# Redesigning a nanobody interface, mutation by mutation

The target is the glutaredoxin domain-containing protein from *Sporosarcina globispora*.

Target sequence: MKMYTKTVCPKCMVAKSFFDNNDILYEAINLDQNESARDELVSKGFMAAPIVEFEGKYYTNMNEFQELVDQLS

Starting nanobody, numbered sequentially along the chain: QVQLQESGGGSVQPGGSLTLSCAASGYQKNIFTSGWFRQAPGKENEGVAAIAVPSIYITYADSVKGRFTISRDNAKDTVYLRMNSLKPEDTAIYYCASQTREFTDWYEKFYWGQGTQVTVSS

In silico complex, binder last:
């Protein structure tokens, strides 16, 4: 599981806490420090952080994050 | 245009308390997640606390857990950071930041205040 984040990102803080509180492991990728990852996500039509990638699927809001946690629990 | 104004900073002794305020004006109905960030001299920005609505999720940096409380007054469109048991290492400029539900492009529109200085002197 990968989480794409930015350095100053209140939504990213919330998302990290959500997955941490549910004991879900993820690799955080800071898009402010990884231009190629940022450009790839933009080319796919993603417009904001946080973005969670798992098994080739992308999740972009707290409802979807809850669904993913429910699947993994 | 959303504008954020921090207030409530100042100087206190170790163990003291301060409450920071972040007043929002403009497009407040589109703001769903707000946070406090701080920057001490020579250090990177550090996330301190964040709060999201309408599904209320609150998170804190480990270094402030149990001492700081973030809250939001929806009637005033204001986010607060109540800081208790202040330590010299809490000395920094504190900024509030807010994000909308969605951006119109990848270069995320989020809003910063000017910052408010908190100084905890021994």
């Amino acid at each position: 599981m990968k989480m794409y984040t930015k350095t100053v990102c209140p939504k990213c803080m919330v998302a990290k806490s959500f997955f941490d509180n549910n004991d879900i492991l993820y690799e955080a990728i800071n898009l402010d420090q990884n231009e190629s990852a940022r450009d790839e996500l933009v080319s796919k039509g993603f417009m904001a952080a946080p973005i969670v990638e798992f098994e080739g699927k992308y999740y972009t809001n707290m409802n979807e994050f809850q669904e993913l946690v429910d699947q993994l629990s | 245009q959303v504008q954020l104004q921090e207030s409530g900073g100042g100087s206190v002794q170790p163990g003291g308390s301060l409450t920071l305020s972040c007043a929002a004006s403009g497009y407040q109905k589109n703001i769903f997640t707000s946070g406090w960030f701080r920057q001490a001299p020579g250090k990177e920005n550090e996330g301190v606390a964040a709060i999201a609505v309408p599904s209320i999720y609150i998170t804190y940096a480990d270094s402030v857990k149990g001492r700081f409380t973030i809250s939001r007054d929806n009637a005033k469109d204001t986010v607060y950071l109540r800081m208790n048991s202040l330590k010299p290492e809490d000395t920094a400029i504190y900024y509030c930041a807010s994000q909308t539900r969605e951006f119109t492009d990848w270069y995320e529109k989020f809003y910063w205040g000017q910052g408010t200085q908190v100084t905890v002197s021994s």

The structures and effects described here are computed by a prediction model, not measured, and real binding may differ.

## 1. p.Gln99Asp with p.Trp106Gly

Both mutations fall in CDR3 of the starting design, the first parent sequence. Gln99 packs against target residues Cys9, Pro10 and Lys11 and hydrogen-bonds to the backbone of Lys11. Trp106 packs on target Phe46.

The thing to know about this pair is that it is predicted to leave the interaction with the target alone, so the parent stays. Asp99 keeps only its packing on Lys11, and Gly106 has just a marginal contact with Met47. Elsewhere, binder Tyr107 now reaches Arg38 and Val42, and the backbones of binder Glu108 and target Met47 hydrogen-bond. These gains may offset the lost tryptophan surface.

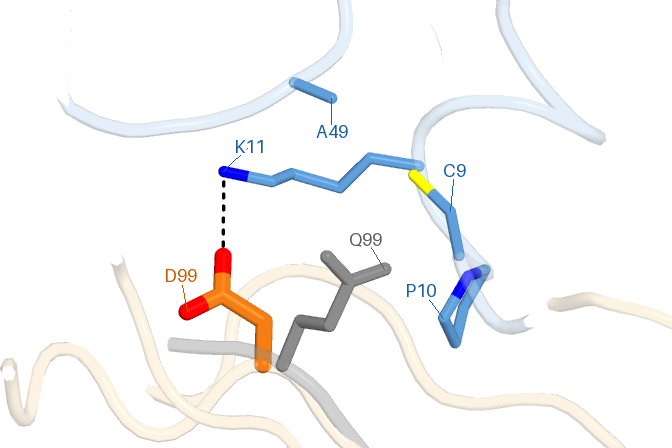
Close-up of p.Gln99Asp, with the old side chain in gray, the new one in orange and target residues Cys9, Pro10, Lys11 and Ala49 in blue. In every panel, a dashed line is a polar contact in that particular model; the text counts only contacts that most of the models share.

## 2. p.Ala52Met

Ala52, in CDR2, packs on target Val14 in the parent sequence.

p.Ala52Met likely favors complex formation, by a plain margin, and is carried forward into the parent. Met52 keeps the Val14 contact and adds target Met62. A longer nonpolar side chain probably covers more of this greasy patch than alanine's single methyl can.

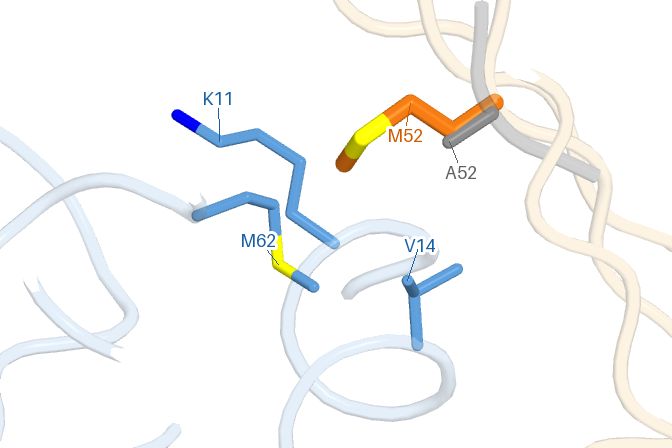
Close-up of p.Ala52Met with target residues Lys11, Val14 and Met62.

## 3. p.Ser34Trp with p.Ala97Gly

Ser34, in CDR1, only grazes target Pro10. Ala97, in CDR3, packs properly on the same proline.

With these two mutations, the binder likely ranks below the parent sequence, which is kept. Trp34 still only grazes Pro10, despite its size, and Gly97 is reduced to a similarly slight contact. Glycine has no side chain to pack with, which may contribute, but the pair can't be split into separate effects.

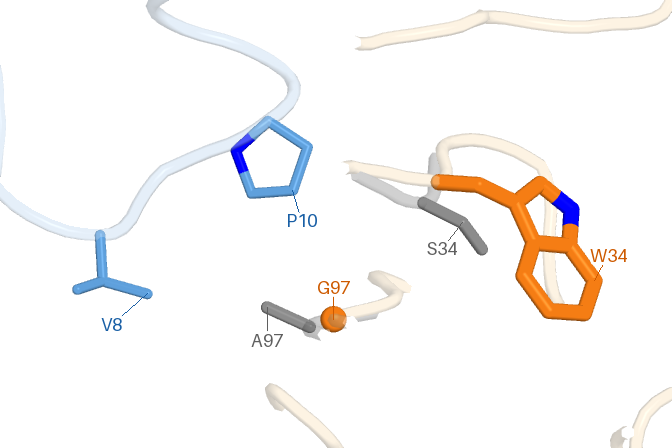
Close-up of p.Ser34Trp and p.Ala97Gly with target residues Val8 and Pro10.

## 4. p.Thr59Ser

Thr59, in CDR2, packs on target Met13, Val14 and Ser17, and hydrogen-bonds to Ser17.

I'd call p.Thr59Ser neutral for binding the target, as far as the model can tell, and the parent is unchanged. Ser59 keeps the Ser17 hydrogen bond and adds one to the backbone of Met13, but packs only on Met13. Binder Ala97 also loses its packing on Pro10. Serine retains the hydroxyl and gives up a methyl, so polar gains and nonpolar losses may roughly cancel.

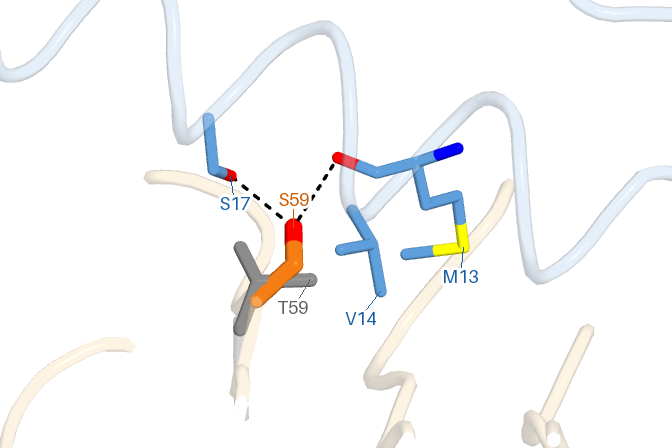
Close-up of p.Thr59Ser with target residues Met13, Val14 and Ser17.

## 5. p.Gly35Phe

Gly35, in CDR1, lies close to target Pro10 but has little contact with it.

When p.Gly35Phe was modeled, the complex with the target was predicted to be strongly destabilized, so the parent stands. The model can't place Phe35 reliably against the target, which leaves no new contacts to interpret. A large aromatic ring where there was no side chain at all may simply be too bulky here.

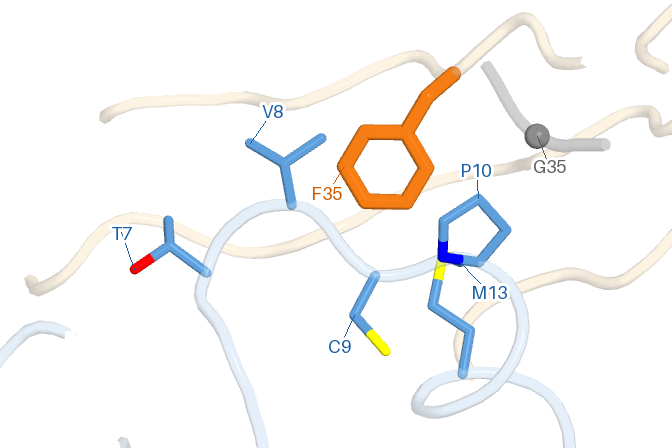
Close-up of p.Gly35Phe with target residues Thr7, Val8, Cys9, Pro10 and Met13.

## 6. p.Gln99Asp

This mutation returns, now alone and in a parent carrying Met52. Gln99 packs on target Pro10 and Lys11 and hydrogen-bonds to the backbone of Lys11.

The binder is changed by p.Gln99Asp. What follows for binding is, by prediction, no net effect, and the parent keeps its glutamine. Asp99 forms a salt bridge with Lys11 and still packs on it, but loses Pro10 and the backbone hydrogen bond. The opposite charge suits Lys11, and probably just about pays for what glutamine was doing.

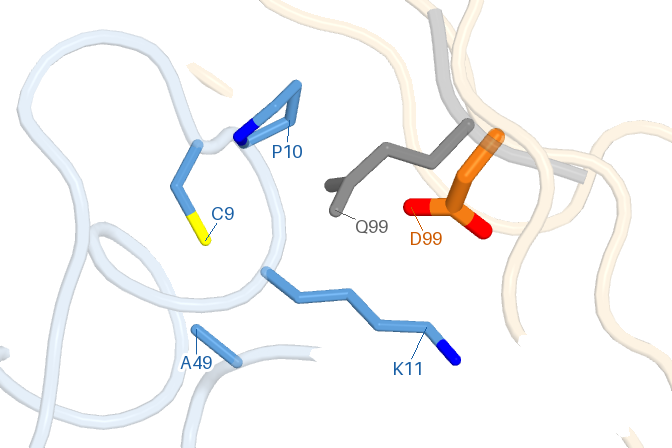
Close-up of p.Gln99Asp with target residues Cys9, Pro10, Lys11 and Ala49.

## 7. p.Ser34Leu

Ser34 is the CDR1 residue with only a slight contact to target Pro10.

The thing to know about p.Ser34Leu is that it is predicted to strengthen the interaction with the target, plainly, so Leu34 joins the parent sequence. Its own contact with Pro10 remains slight. Elsewhere, binder Gln99 gains a hydrogen bond to the backbone of target Ala49, while Ala50 loses its packing on Pro10. A nonpolar side chain may suit this position better than a polar one, though the direct contacts don't show why.

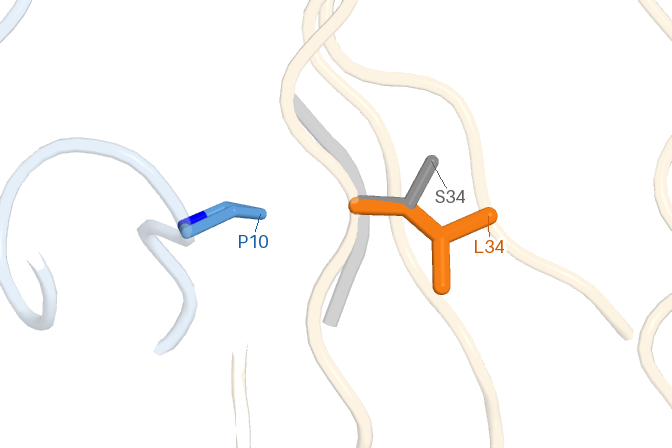
Close-up of p.Ser34Leu with target residue Pro10.

## 8. p.Asn30Tyr

Asn30, in CDR1, has no steady contact with the target.

p.Asn30Tyr likely disfavors complex formation, and the parent is retained. Tyr30 has no steady target contact either. The contacts therefore offer no explanation, and any effect would have to be indirect.

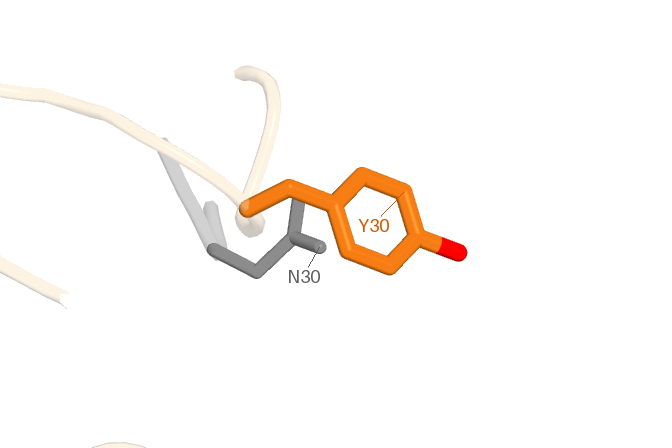
Close-up of p.Asn30Tyr, with no target residue close enough to be drawn.

## 9. p.Thr59Met

Thr59 again packs on target Met13, Val14 and Ser17 and hydrogen-bonds to Ser17.

With p.Thr59Met, the binder likely ranks far below the parent sequence, which keeps its threonine. Met59 still packs on Met13 and Ser17 but loses Val14 and the hydrogen bond. Binder Gln99 also loses its bond to the Ala49 backbone, despite new contacts from Gln99, Trp106 and Trp112. Methionine has no hydroxyl, a likely part of the problem, since the serine tried here kept one and was predicted to be neutral.

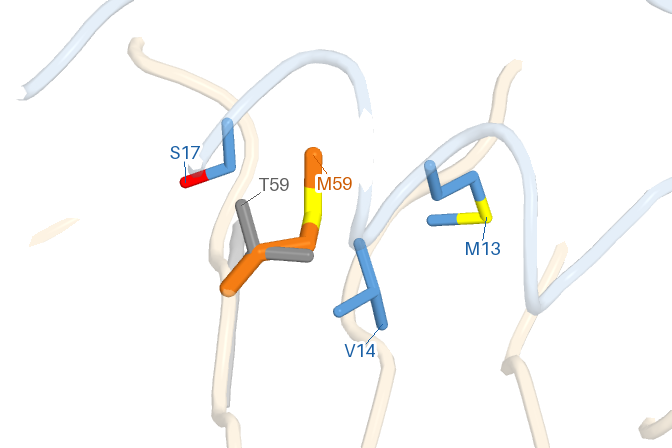
Close-up of p.Thr59Met with target residues Met13, Val14 and Ser17.

## 10. p.Thr33Ala with p.Leu34Phe

These are neighbors in CDR1. Thr33 packs on target Pro10 and Lys11, while Leu34 has a slight contact with Pro10.

I'd call this pair a winner for binding the target, by a plain predicted margin, and both mutations enter the parent. Oddly, neither new residue does much directly: Ala33 and Phe34 make only slight contacts. Around them, binder Phe32 and Met52 now pack on Lys11 and Ala50 on Pro10, while Trp106 loses Met47. A smaller residue beside a larger aromatic one may let the neighbors settle better, but the two contributions can't be separated.

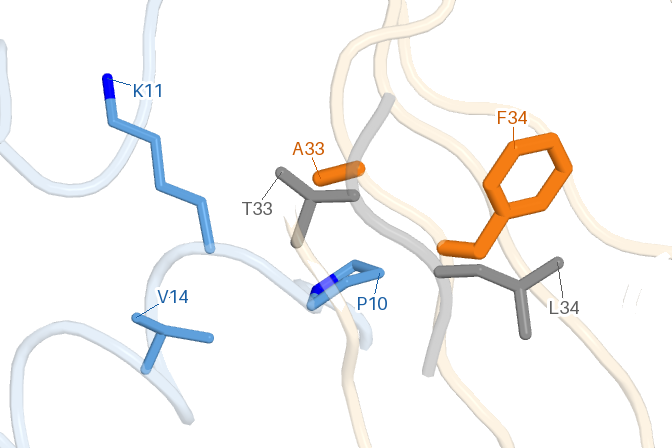
Close-up of p.Thr33Ala and p.Leu34Phe with target residues Pro10, Lys11 and Val14.

## 11. p.Phe110Lys

Phe110, in CDR3, packs on target Lys6, Cys9 and Ala49.

When p.Phe110Lys was modeled, the complex with the target was predicted to be strongly destabilized, and the parent is kept. Lys110 has no steady target contact. Binder Tyr95 loses Val8, Tyr107 loses Met47, and Trp106 shifts to Leu31 and Arg38 while its backbone bond to Met47 disappears. A positive charge is probably a poor match for a spot next to Lys6.

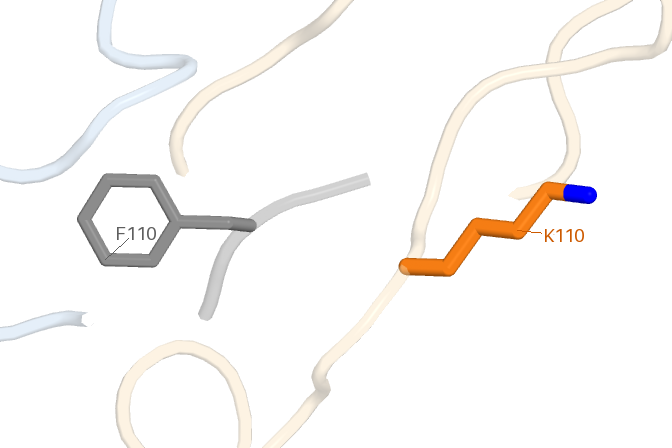
Close-up of p.Phe110Lys, with the old binder laid onto the new pose and no target residue close enough to be drawn.

## 12. p.Phe110Leu

The same phenylalanine, on target Lys6, Cys9 and Ala49, is now replaced by a smaller nonpolar residue.

The binder is changed by p.Phe110Leu. What follows for binding is a large predicted impairment, so Phe110 stays. Leu110 packs on Val8 instead of the original three residues. Binder Trp106 loses Phe46, and the Glu108 side chain loses its hydrogen bond to the Ala49 backbone. Being nonpolar is apparently not enough, and the lost aromatic bulk probably matters.

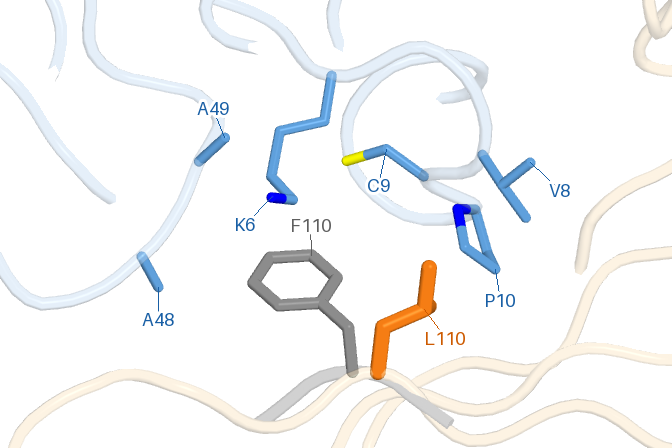
Close-up of p.Phe110Leu with target residues Lys6, Val8, Cys9, Pro10, Ala48 and Ala49.

## 13. p.Phe110Tyr

Here the ring is kept and a hydroxyl is added to the residue that packs on target Lys6, Cys9 and Ala49.

The thing to know about p.Phe110Tyr is that it is predicted to weaken the interaction with the target substantially, leaving the parent as it was. Tyr110 still packs on Lys6 and Cys9 and hydrogen-bonds to the Ala49 backbone. But Trp106 and Glu108 lose their backbone hydrogen bonds with Met47, and the Glu108 side chain loses Ala49. The extra polar group may disturb its surroundings more than its own bond repays.

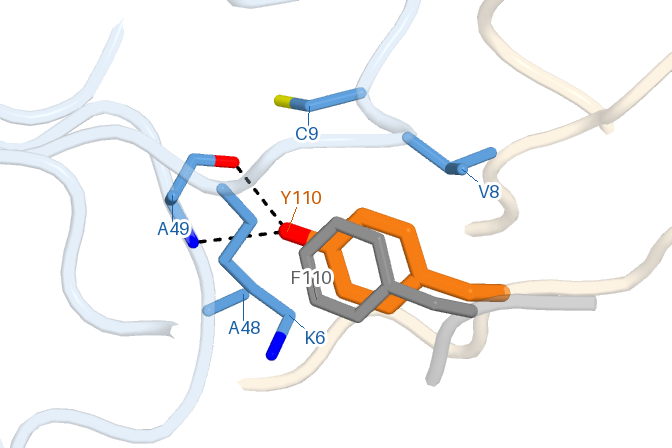
Close-up of p.Phe110Tyr with target residues Lys6, Val8, Cys9, Ala48 and Ala49.

## 14. p.Ala97Pro

Ala97, in CDR3, packs on target Pro10.

p.Ala97Pro likely disfavors complex formation strongly, and the parent retains alanine. Pro97 packs on Val8 instead. Binder Asn45 and Trp106 gain contacts, but Tyr95 loses Val8, Tyr107 loses Met47 and Gln99 loses its bond to the Ala49 backbone. The bulkier residue probably displaces the loop from a good arrangement.

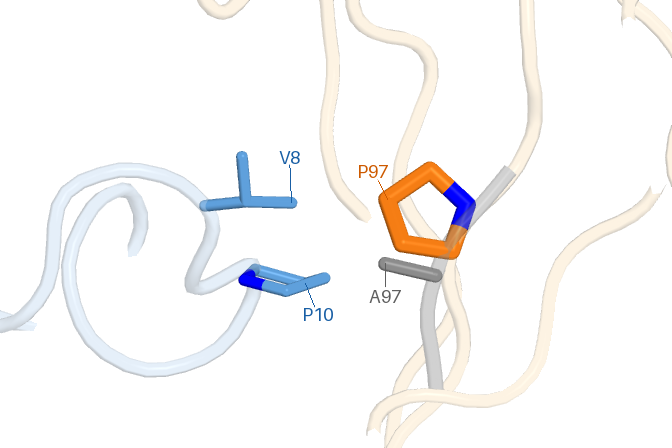
Close-up of p.Ala97Pro with target residues Val8 and Pro10.

## 15. p.Phe32Trp

Phe32, in CDR1, packs on target Lys11.

With p.Phe32Trp, the binder likely ranks below the parent sequence, which goes on unchanged. Trp32 has only a slight contact with Lys11, although binder Gln99 picks up Cys9. The larger ring system probably fits less well beside the lysine.

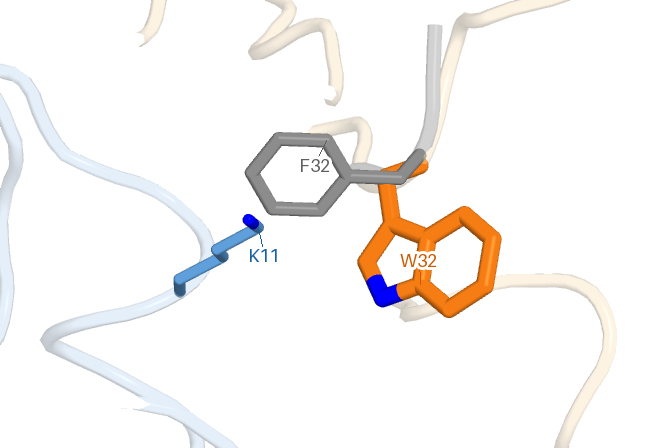
Close-up of p.Phe32Trp with target residue Lys11.

## 16. p.Ala50Phe

Ala50, in CDR2, packs on target Pro10 and Met13.

I'd call p.Ala50Phe a clear loser for binding the target, as predicted, and Ala50 remains. The model finds no reliable placement for Phe50, so there are no contacts to compare. The likeliest reading is that the space suits a small residue.

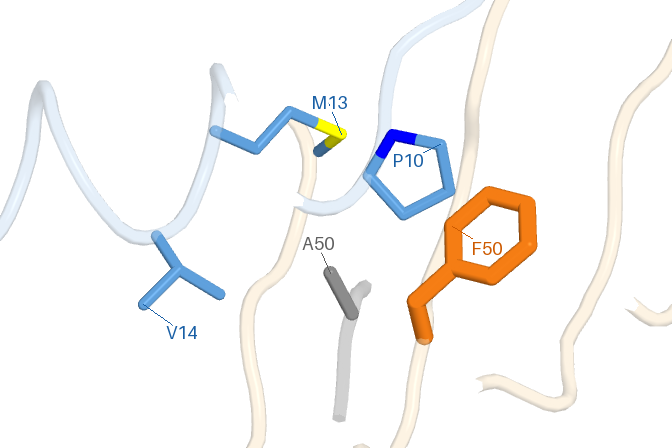
Close-up of p.Ala50Phe with target residues Pro10, Met13 and Val14.

## 17. p.Phe32Leu with p.Ser98Asp

Phe32 packs on target Lys11, and Ser98, in CDR3, has a slight contact with Pro10.

When this pair was modeled, the complex with the target was predicted to be strongly destabilized, so neither mutation is kept. Leu32 only skims Lys11, and Asp98 has no steady contact. Binder Glu108 loses its salt bridge with Lys11, Tyr95 loses Val8 and Ala97 loses Pro10, while Trp106 moves onto Lys6, Leu31 and Arg38. Leucine's lack of an aromatic ring may contribute, but the share of each mutation is unknown.

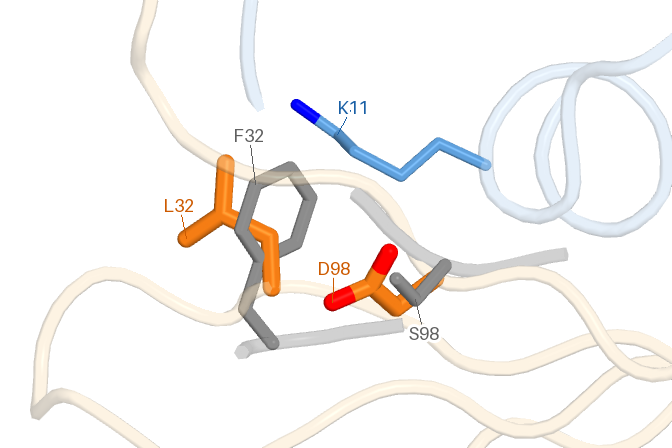
Close-up of p.Phe32Leu and p.Ser98Asp with target residue Lys11.

## 18. p.Phe110Ser

Phe110, packed on target Lys6, Cys9 and Ala49, is exchanged for a small polar residue.

The binder is changed by p.Phe110Ser. What follows for binding is again a large predicted impairment, and the parent holds. Ser110 hydrogen-bonds to the Val8 backbone but loses all the original packing. Gln99 gains Cys9, yet both Gln99 and Glu108 lose their bonds to the Ala49 backbone. One hydrogen bond probably can't replace an aromatic ring's nonpolar surface.

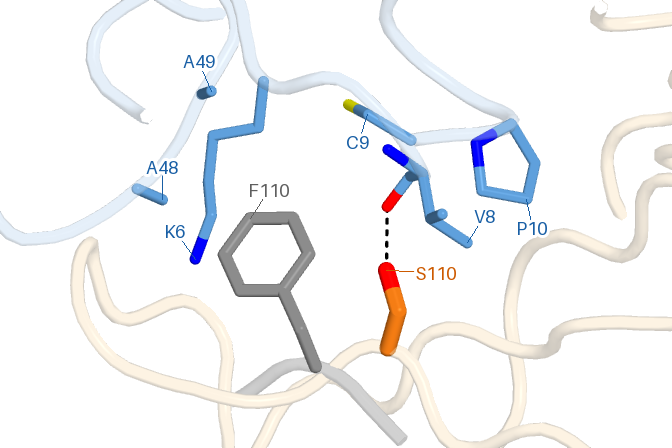
Close-up of p.Phe110Ser with target residues Lys6, Val8, Cys9, Pro10, Ala48 and Ala49.

## 19. p.Gly35Leu with p.Thr59Ser

Gly35 lies beside target Pro10 with little contact. Thr59 packs on Met13, Val14 and Ser17 and hydrogen-bonds to Ser17.

The thing to know about this pair is that it is predicted to weaken the interaction with the target severely, and the parent is unchanged. Neither new residue can be placed with confidence. p.Thr59Ser alone looked neutral in an earlier parent, so suspicion falls on the bulk of Leu35, though this pair doesn't prove it.

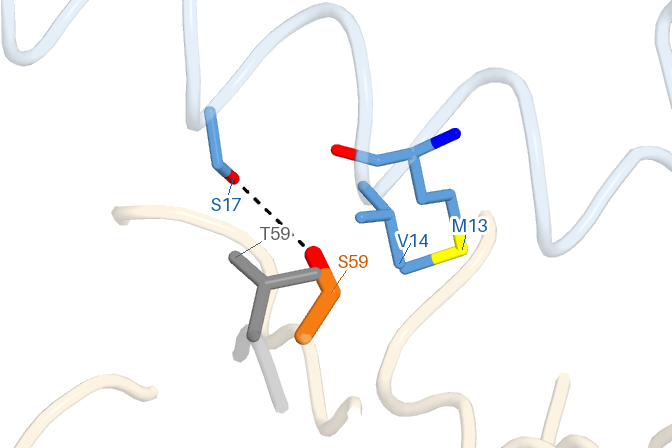
Close-up of p.Thr59Ser with target residues Met13, Val14 and Ser17.

## The best design

The overall best is the parent sequence that came out of the tenth mutant. It differs from the start by p.Thr33Ala, p.Ser34Phe and p.Ala52Met, and is predicted to be a far better binder.

Final sequence: QVQLQESGGGSVQPGGSLTLSCAASGYQKNIFAFGWFRQAPGKENEGVAAIMVPSIYITYADSVKGRFTISRDNAKDTVYLRMNSLKPEDTAIYYCASQTREFTDWYEKFYWGQGTQVTVSS

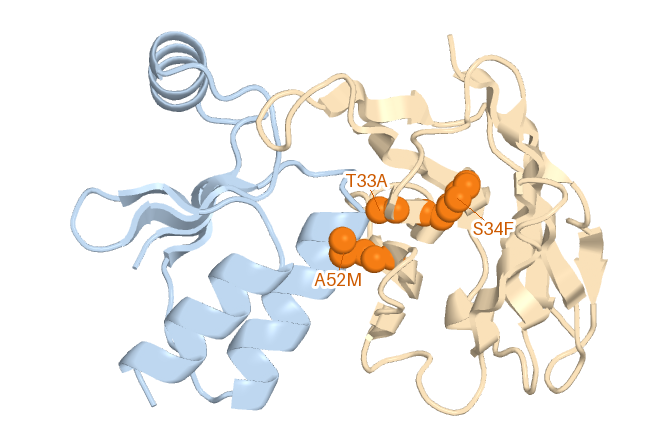
The whole final complex, with the target in pale blue, the binder in pale orange and the side chains that differ from the start as orange spheres.

## What this target wants from a binder

The predictions favor a mostly nonpolar surface with a few well-placed polar contacts. Phe110 is the clearest requirement: lysine, leucine, tyrosine and serine all look much worse over target Lys6, Cys9 and Ala49. At position 52, a long nonpolar side chain such as methionine reaches Val14 and Met62. Position 34 also seems to favor nonpolar residues, with leucine helping alone and phenylalanine helping alongside Ala33. Tryptophan there fared worse, but only together with Gly97.

Small residues suit the crowded places. The predictions favor keeping Gly35, Ala50 and Ala97, and avoiding bulk at all three. Position 59 favors a hydroxyl near Ser17, from threonine or serine, over methionine.

Target Lys11 welcomes phenylalanine at position 32 and negative charge from Glu108. At position 99, glutamine and aspartate look interchangeable. Finally, Asn30 is best left alone: tyrosine there is predicted to hurt, for reasons the contacts don't reveal.